# Editing a nanobody against a putative ATP-binding protein

The target is a putative ATP-binding protein from Microbacteriaceae, possibly just one domain of it.

Target sequence: MEIRIGIEHSAREITFESNQSAAEIETLLTDAFKSGVARFVDDRERVFLVNAEKITFLEIGEETQRRIGFVA

Starting nanobody: QVQLVESGGGVVQPGRSLRLSCAASGFTGFFLSSGWYRQAPGKQRELVASIKYVGGRTNYADSVKGRFTISRDNSKNTMYLQMNSLKPEDTAVYYCATNAFDLKTLRSYIHWGQGTQVTVSS

Computed backbone of the complex, before any changes:
Amino acid sequence: MEIRIGIEHSAREITFESNQSAAEIETLLTDAFKSGVARFVDDRERVFLVNAEKITFLEIGEETQRRIGFVA
Amino acid sequence: QVQLVESGGGVVQPGRSLRLSCAASGFTGFFLSSGWYRQAPGKQRELVASIKYVGGRTNYADSVKGRFTISRDNSKNTMYLQMNSLKPEDTAVYYCATNAFDLKTLRSYIHWGQGTQVTVSS
């Protein structure tokens, strides 16, 4: 499942793949907005610690639209 | 579906005060930040004040610093803008906006109110 995070004062998004379920991500975010720190784990078991105050957007899950051009 | 309803606008004399309210309803998720924007005739919409959900950090446009105060009441899902020492230049339609994460779609969205008119004139 792809996770994309916008960070305040950064032109770069944080993007990674996670094996966590939607329910696990919901619990993680609920905890993060209470504690102030979001702890994400990618599909290679790398840990990302994100200051929840600095998040400017969140997108979780696969994009439904791909920019695939068709020469038809 | 998130709905934002502004109230508290009106016509006042220079130097007086107004308090705007923005009530949120229909929300299932988390606010990331909220804010007030304004748009005067013939001008672009500008940020007036914002507040972060986590930590409560505020930001203000230079033109309103020291005069306006943004606050929120999480128990009522309501955000306020206290506007003191109003000037004719503050005349505009004021919009509340919120950046919110929706638990059903797993996406964040910006939601806008319909606006409330503030007119400062003698």
């Amino acid at each position: 499942m792809e996770i994309r995070i916008g960070i305040e004062h950064s032109a770069r998004e944080i993007t990674f793949e996670s094996n966590q379920s939607a329910a696990e991500i919901e619990t993680l975010l609920t905890d993060a907005f209470k504690s102030g720190v979001a702890r994400f784990v990618d599909d290679r078991e790398r840990v990302f610690l994100v200051n929840a105050e600095k998040i400017t957007f969140l997108e979780i899950g696969e994009e439904t639209q791909r920019r695939i051009g068709f020469v038809a | 579906q998130v709905q934002l309803v502004e109230s508290g606008g009106g016509v006042v004399q220079p130097g007086r005060s107004l308090r705007l309210s923005c009530a949120a309803s229909g929300f299932t998720g988390f606010f990331l930040s909220s804010g007030w924007y304004r748009q005067a005739p013939g001008k672009q919409r500008e940020l007036v004040a914002s507040i972060k959900y986590v930590g409560g950090r505020t930001n203000y446009a230079d033109s309103v610093k020291g005069r306006f105060t943004i606050s929120r009441d999480n128990s009522k899902n309501t955000m306020y803008l206290q506007m003191n020492s109003l000037k004719p230049e503050d005349t505009a339609v004021y919009y509340c906006a919120t950046n919110a994460f929706d638990l059903k779609t797993l996406r964040s969205y910006i939601h806008w109110g319909q606006g409330t008119q503030v007119t400062v004139s003698s």

The site combines a target helix bearing E26, L29, T30 and F33 with a strand running from T56 to I60. The target's E8, E53 and K54 supply charges, and its C-terminal tail carries F70.

All structures and binding changes described here are computational predictions rather than experimental observations. Each round edits the reference, meaning the best design so far, beginning with the starting nanobody.

## Round 1: F30I

Binder F30, in CDR1, rests on L29, T30 and F33 of the target helix. What happens with isoleucine there?

Result: Predicted binding is weaker. I30 keeps target L29 and F33 but loses T30, probably because a short, branched side chain covers less helix than a ring.

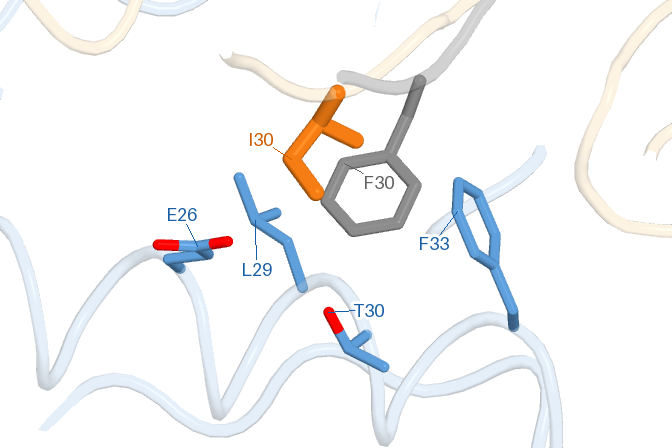
F30I, with the old side chain in gray, the new one in orange, and target E26, L29, T30 and F33 in blue. Dashes in these pictures mark polar contacts in a single prediction; the discussion ignores those that don't recur across predictions.

## Round 2: S108W

In CDR3, binder S108 lies against target F57 and hydrogen-bonds to the backbone of L58, partly through its own backbone. How does tryptophan fare?

Result: The design ranks far lower. It has no reliable modelled pose, but a plausible cause is that the bulky indole cannot fit where the two backbones pair.

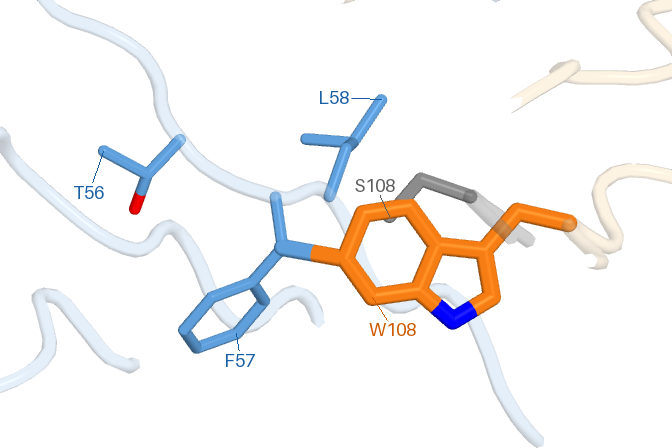
S108W beside target T56, F57 and L58.

## Round 3: L32D

Binder L32, in CDR1, only grazes target F33, I55, T56 and F57. What does aspartate do here?

Result: Predicted binding is greatly reduced, and the nanobody cannot be placed with confidence. Burying a charge among these mostly nonpolar residues is likely costly.

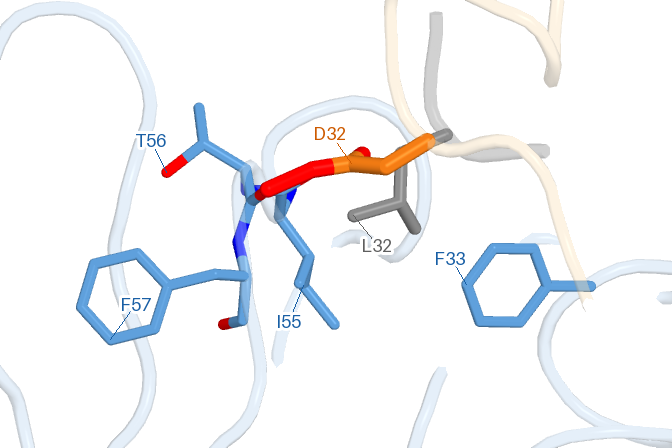
L32D with target F33, I55, T56 and F57.

## Round 4: F31I

Binder F31, also in CDR1, makes marginal contact with target F33. How does isoleucine compare?

Result: This variant ranks lower, so the starting design remains the reference. Its pose is uncertain, and the faint original contact does not explain the drop.

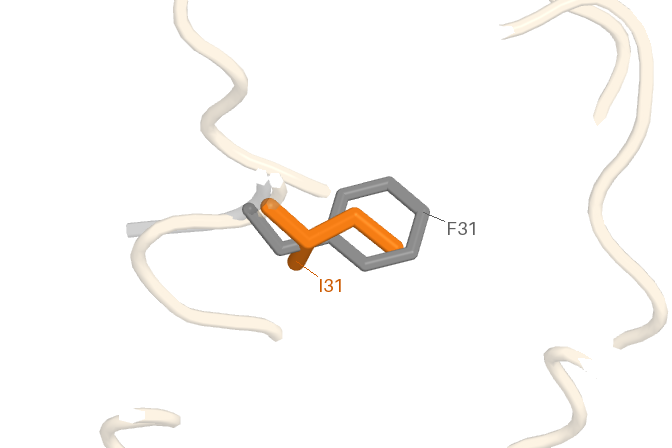
F31I laid onto the earlier design's pose, with no target residue close enough to draw.

## Round 5: S33E+S108T

Binder S33, in CDR1, has no stable target partner, while S108 sits against target F57 and bonds to L58. What follows from glutamate at 33 and threonine at 108?

Result: Predicted binding is improved, and both edits enter the reference. Binder T108 keeps serine's contacts, E33 has no steady contact, and F30 now also reaches target E26. Threonine favors strand conformations and may steady the backbone pairing, but neither edit can be credited alone.

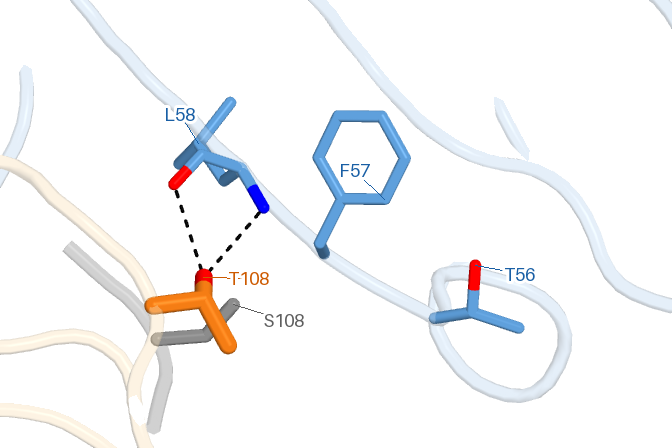
S108T beside target T56, F57 and L58.

## Round 6: F30Q+V54I

Binder F30 now covers target E26, L29, T30 and F33, and V54, in CDR2, meets target F33, A52 and E53. How do glutamine at 30 and isoleucine at 54 perform?

Result: The pair is predicted to destabilize the complex greatly. Q30 retains only target F33, whereas I54 keeps valine's partners. Binder Y53 leaves target F33, while binder L47 and A97 pick up the tail's A72 and F70, respectively. Lost helix coverage is the likelier cause, though the edits are not separated.

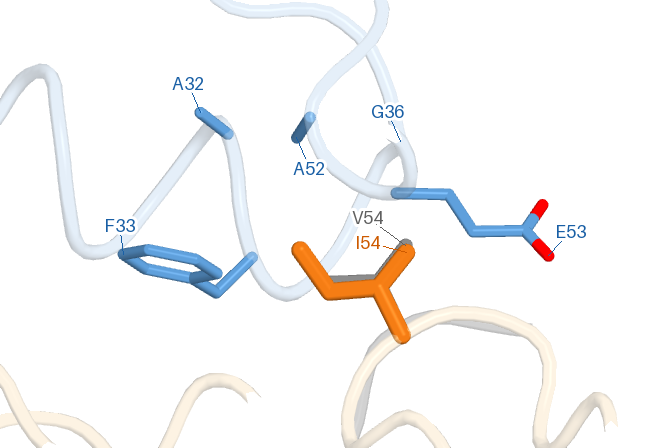
V54I with target A32, F33, G36, A52 and E53.

## Round 7: L106Y

Binder L106, in CDR3, leans on target I60 and shares a backbone hydrogen bond with it. What changes with tyrosine?

Result: Predicted binding is essentially unchanged, and the reference keeps leucine. Y106 preserves both interactions and adds target A22. The backbone bond, available to either residue, may matter more than extra reach.

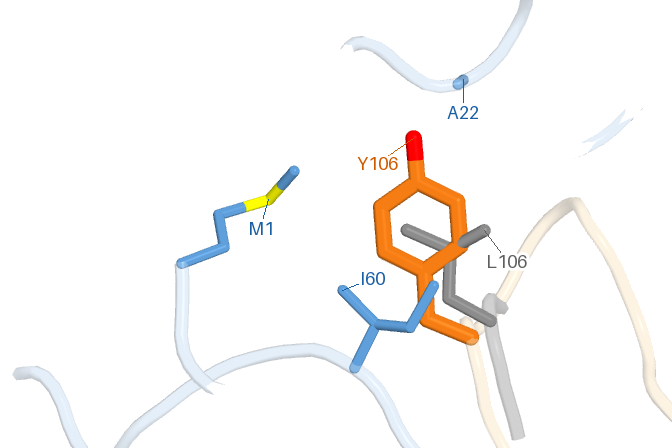
L106Y near target M1, A22 and I60.

## Round 8: L32F

Binder L32 sits at the limit of contact with target F33, I55, T56 and F57. What is the effect of phenylalanine?

Result: Predicted binding is stronger, and F32 joins the reference. The ring settles against target F33, I55, F57 and L58, although binder Y53 loses target F33. It appears to fill a hydrophobic space between helix and strand, which would also explain aspartate's poor showing.

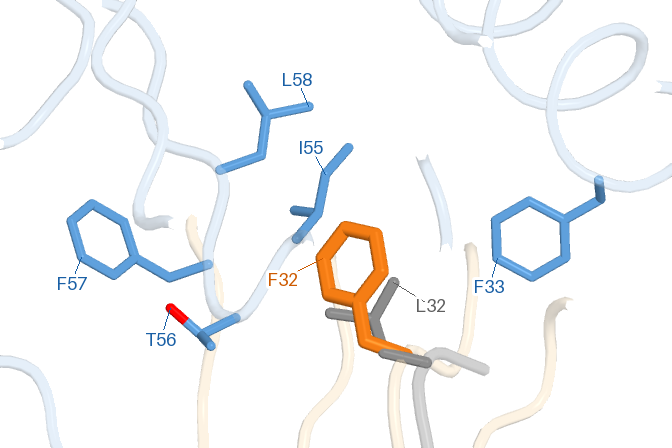
L32F among target F33, I55, T56, F57 and L58.

## Round 9: F30L

Binder F30 spans target E26, L29, T30 and F33. How does leucine compare?

Result: It ranks far lower. L30 holds target L29 and F33 but gives up E26 and T30. Binder F101 trades target I25 for I60, and binder Y53 regains target F33. As with isoleucine, hydrophobicity without the ring's breadth seems insufficient.

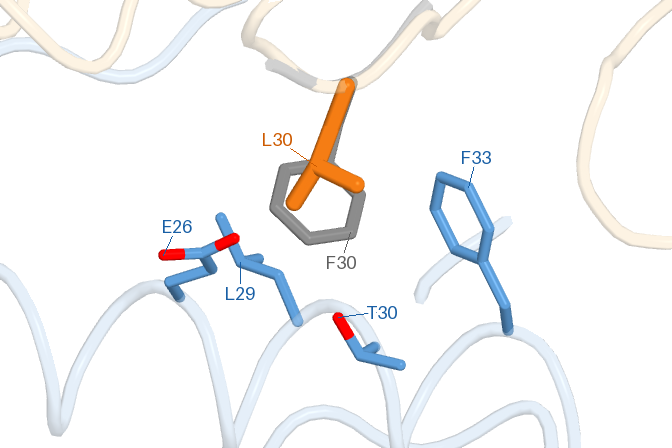
F30L against target E26, L29, T30 and F33.

## Round 10: F31S

Binder F31 still only brushes target F33. What happens when it becomes a small, polar serine?

Result: The design ranks about level, and the edit is not kept. S31 has the same faint contact, and binder Y53 returns to target F33. The ring at 31 apparently contributes little here.

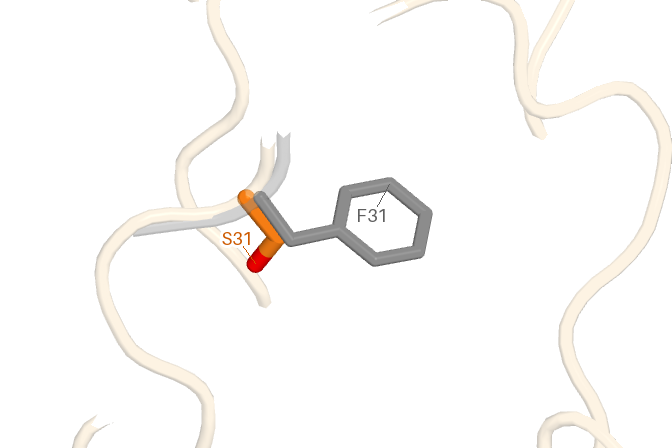
F31S, with no target residue close enough to draw.

## Round 11: F31I

Binder F31, with its slight contact to target F33, again becomes isoleucine, now in a nanobody carrying F32, E33 and T108. What is the outcome?

Result: The edit is predicted to stabilize the complex and is carried forward. I31 hardly reaches target F33, so contacts do not explain the gain. The reversal from round 4 suggests dependence on the intervening edits, perhaps through the shape of CDR1.

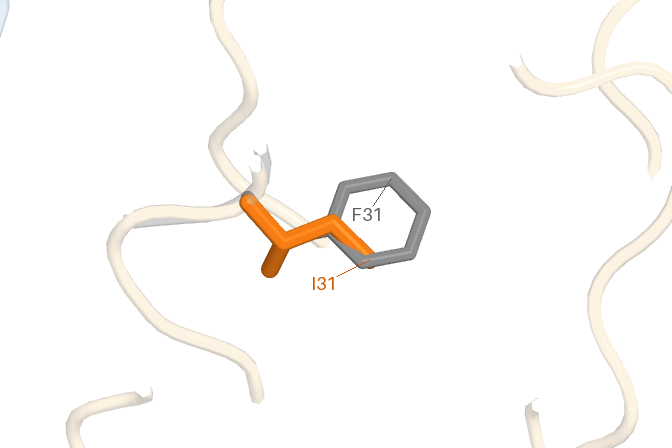
F31I, with no target residue near enough to show.

## Round 12: V54Y

Binder V54 nestles against target F33, A52 and E53. What does tyrosine do in its place?

Result: Predicted binding is reduced. Y54 keeps those partners and adds target S35 and G36, hydrogen-bonding to their backbones, while binder Y53 regains target F33. The contacts do not account for the loss; strain or the cost of stripping water from polar groups might.

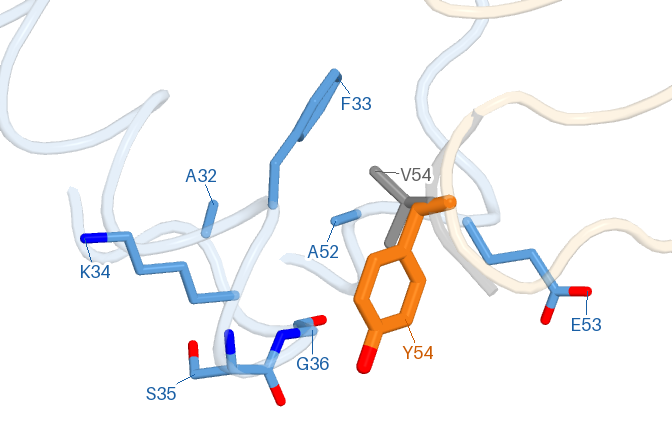
V54Y with target F33, S35, G36, A52, E53 and their neighbors.

## Round 13: Y109E

Binder Y109, in CDR3, makes no lasting contact with the target. Does glutamate alter the ranking?

Result: The ranking is about the same, and tyrosine stays. E109 also finds no steady partner, consistent with a side chain outside the interface.

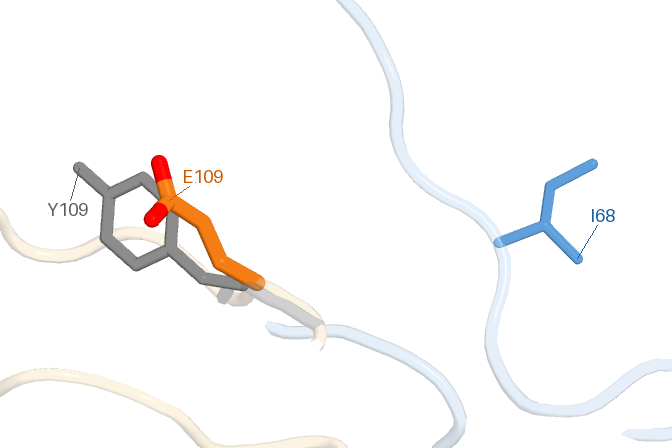
Y109E near target I68.

## Round 14: A97L

In the current reference, binder A97, at the start of CDR3, touches F70 of the target tail. How does leucine fare?

Result: Predicted binding is about unchanged, so alanine remains. L97 still meets target F70, while in the binder's framework Y37 loses that residue and L47 gains target A72. The tail may simply shift around the added bulk.

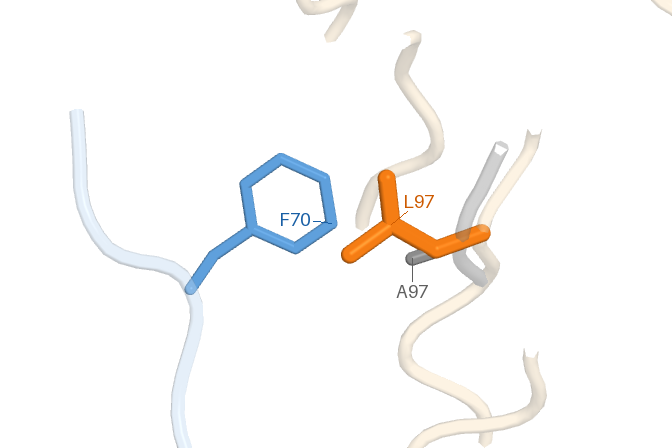
A97L beside target F70.

## Round 15: F32L+K52R

Binder F32 contacts target F33, I55, F57 and L58. K52, in CDR2, forms a salt bridge with target E8 and lies against target E53, bonding to its backbone. What do leucine at 32 and arginine at 52 produce?

Result: Predicted binding is much weaker. L32 loses target F57 and L58. R52 exchanges lysine's contacts for a hydrogen bond to the backbone of target I55, so keeping the charge does not keep the salt bridge. Round 8 suggests that leucine bears part of the cost; arginine's share is not isolated.

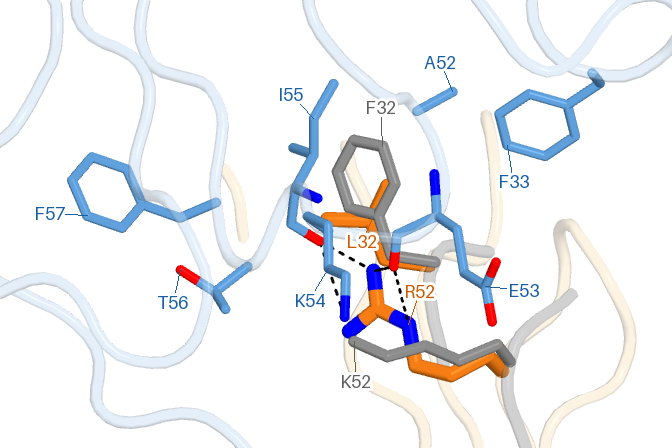
F32L+K52R with target F33 and A52 through F57.

## Round 16: F101I

Binder F101, in CDR3, bridges I25 and L29 of the target helix and L58 of its strand. What follows from isoleucine?

Result: The variant ranks far lower. I101 loses target I25, and binder F32 loses target L58, although binder Y53 and L106 gain target F33 and A22, respectively. The ring's reach is probably needed to fill this groove.

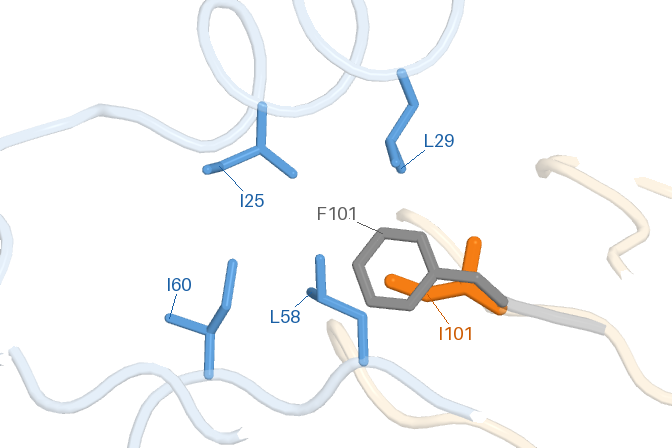
F101I among target I25, L29, L58 and I60.

## Round 17: E33I

Binder E33 by now rests against target F70. How does nonpolar isoleucine compare?

Result: The edit is predicted to destabilize the complex. I33 keeps target F70, binder F32 adds target L29 and T56, and binder L106 adds target A22. These contacts leave the decline unexplained, though a partly exposed position might prefer a polar residue.

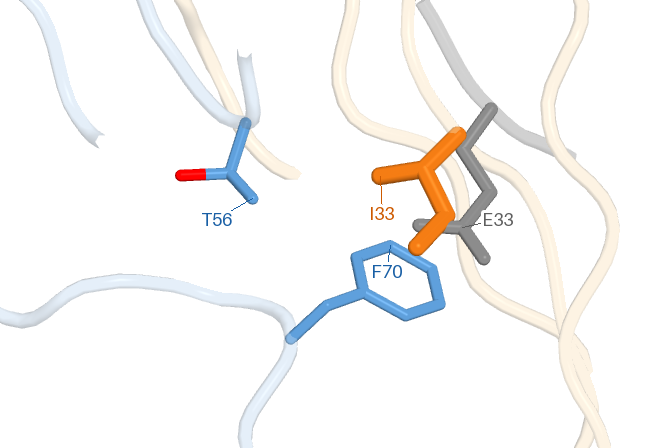
E33I near target T56 and F70.

## Round 18: F32L+D102S

Binder F32 lies against target F33, I55, F57 and L58, while D102, in CDR3, has no regular target partner. What happens with leucine at 32 and serine at 102?

Result: Predicted binding is sharply reduced. L32 again loses target F57 and L58, and S102 remains unengaged. Binder E33, Y37 and L47 all release target F70, while binder Y53 and F101 gain target F33 and I60, respectively. Removing the ring likely contributes, but an effect of D102S on loop shape cannot be excluded.

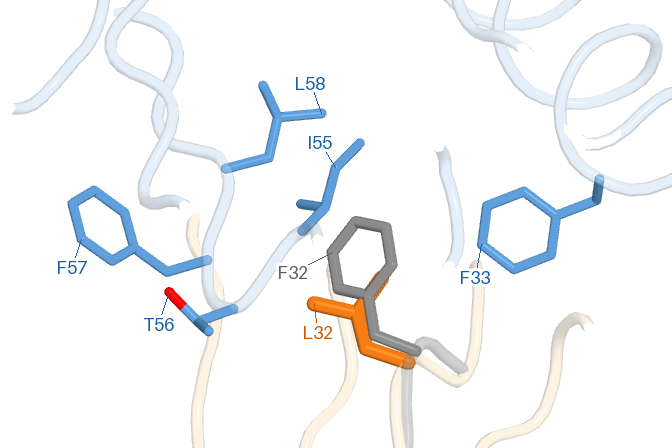
F32L with target F33, I55, T56, F57 and L58.

## The final design: F31I+L32F+S33E+S108T

The reference set in round 11 is the best overall. It ranks far higher than the start, and its interface is predicted with confidence.

Final sequence: QVQLVESGGGVVQPGRSLRLSCAASGFTGFIFESGWYRQAPGKQRELVASIKYVGGRTNYADSVKGRFTISRDNSKNTMYLQMNSLKPEDTAVYYCATNAFDLKTLRTYIHWGQGTQVTVSS

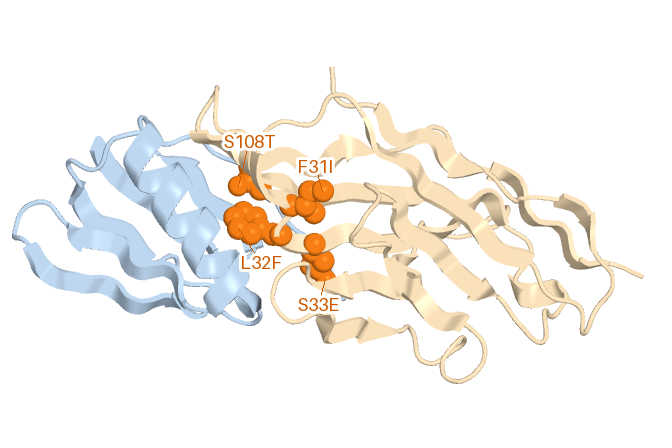
The whole final complex, with the target in pale blue, the binder in pale orange and the side chains that differ from the start as orange spheres.

## What this target wants from a binder

The predictions favor three aromatic rings on the binder. F30 covers the target helix, while F32 and F101 each link that helix to the strand. Every design that replaces one of these rings with an aliphatic or polar side chain ranks lower.

Along the target strand, binder residues 106 and 108 pair backbones with target I60 and L58, supported by hydrogen bonds from binder N99 and R107. Position 106 accepts leucine or tyrosine, whereas 108 appears to need something compact, such as serine or threonine.

In CDR2, the favored design keeps a modest hydrophobic V54, with K52 forming a salt bridge to target E8 and binder R57 to target E8 and E53. Target F70 is surrounded by binder E33, Y37, L47, S50, A97 and N99, with glutamate preferred to isoleucine at 33. Isoleucine at binder position 31 is favored only in the later background.

The predictions argue against shrinking the three rings, placing a negative charge at binder position 32, or putting large aromatics at 54 or 108. Extra contacts alone are no assurance of stronger predicted binding.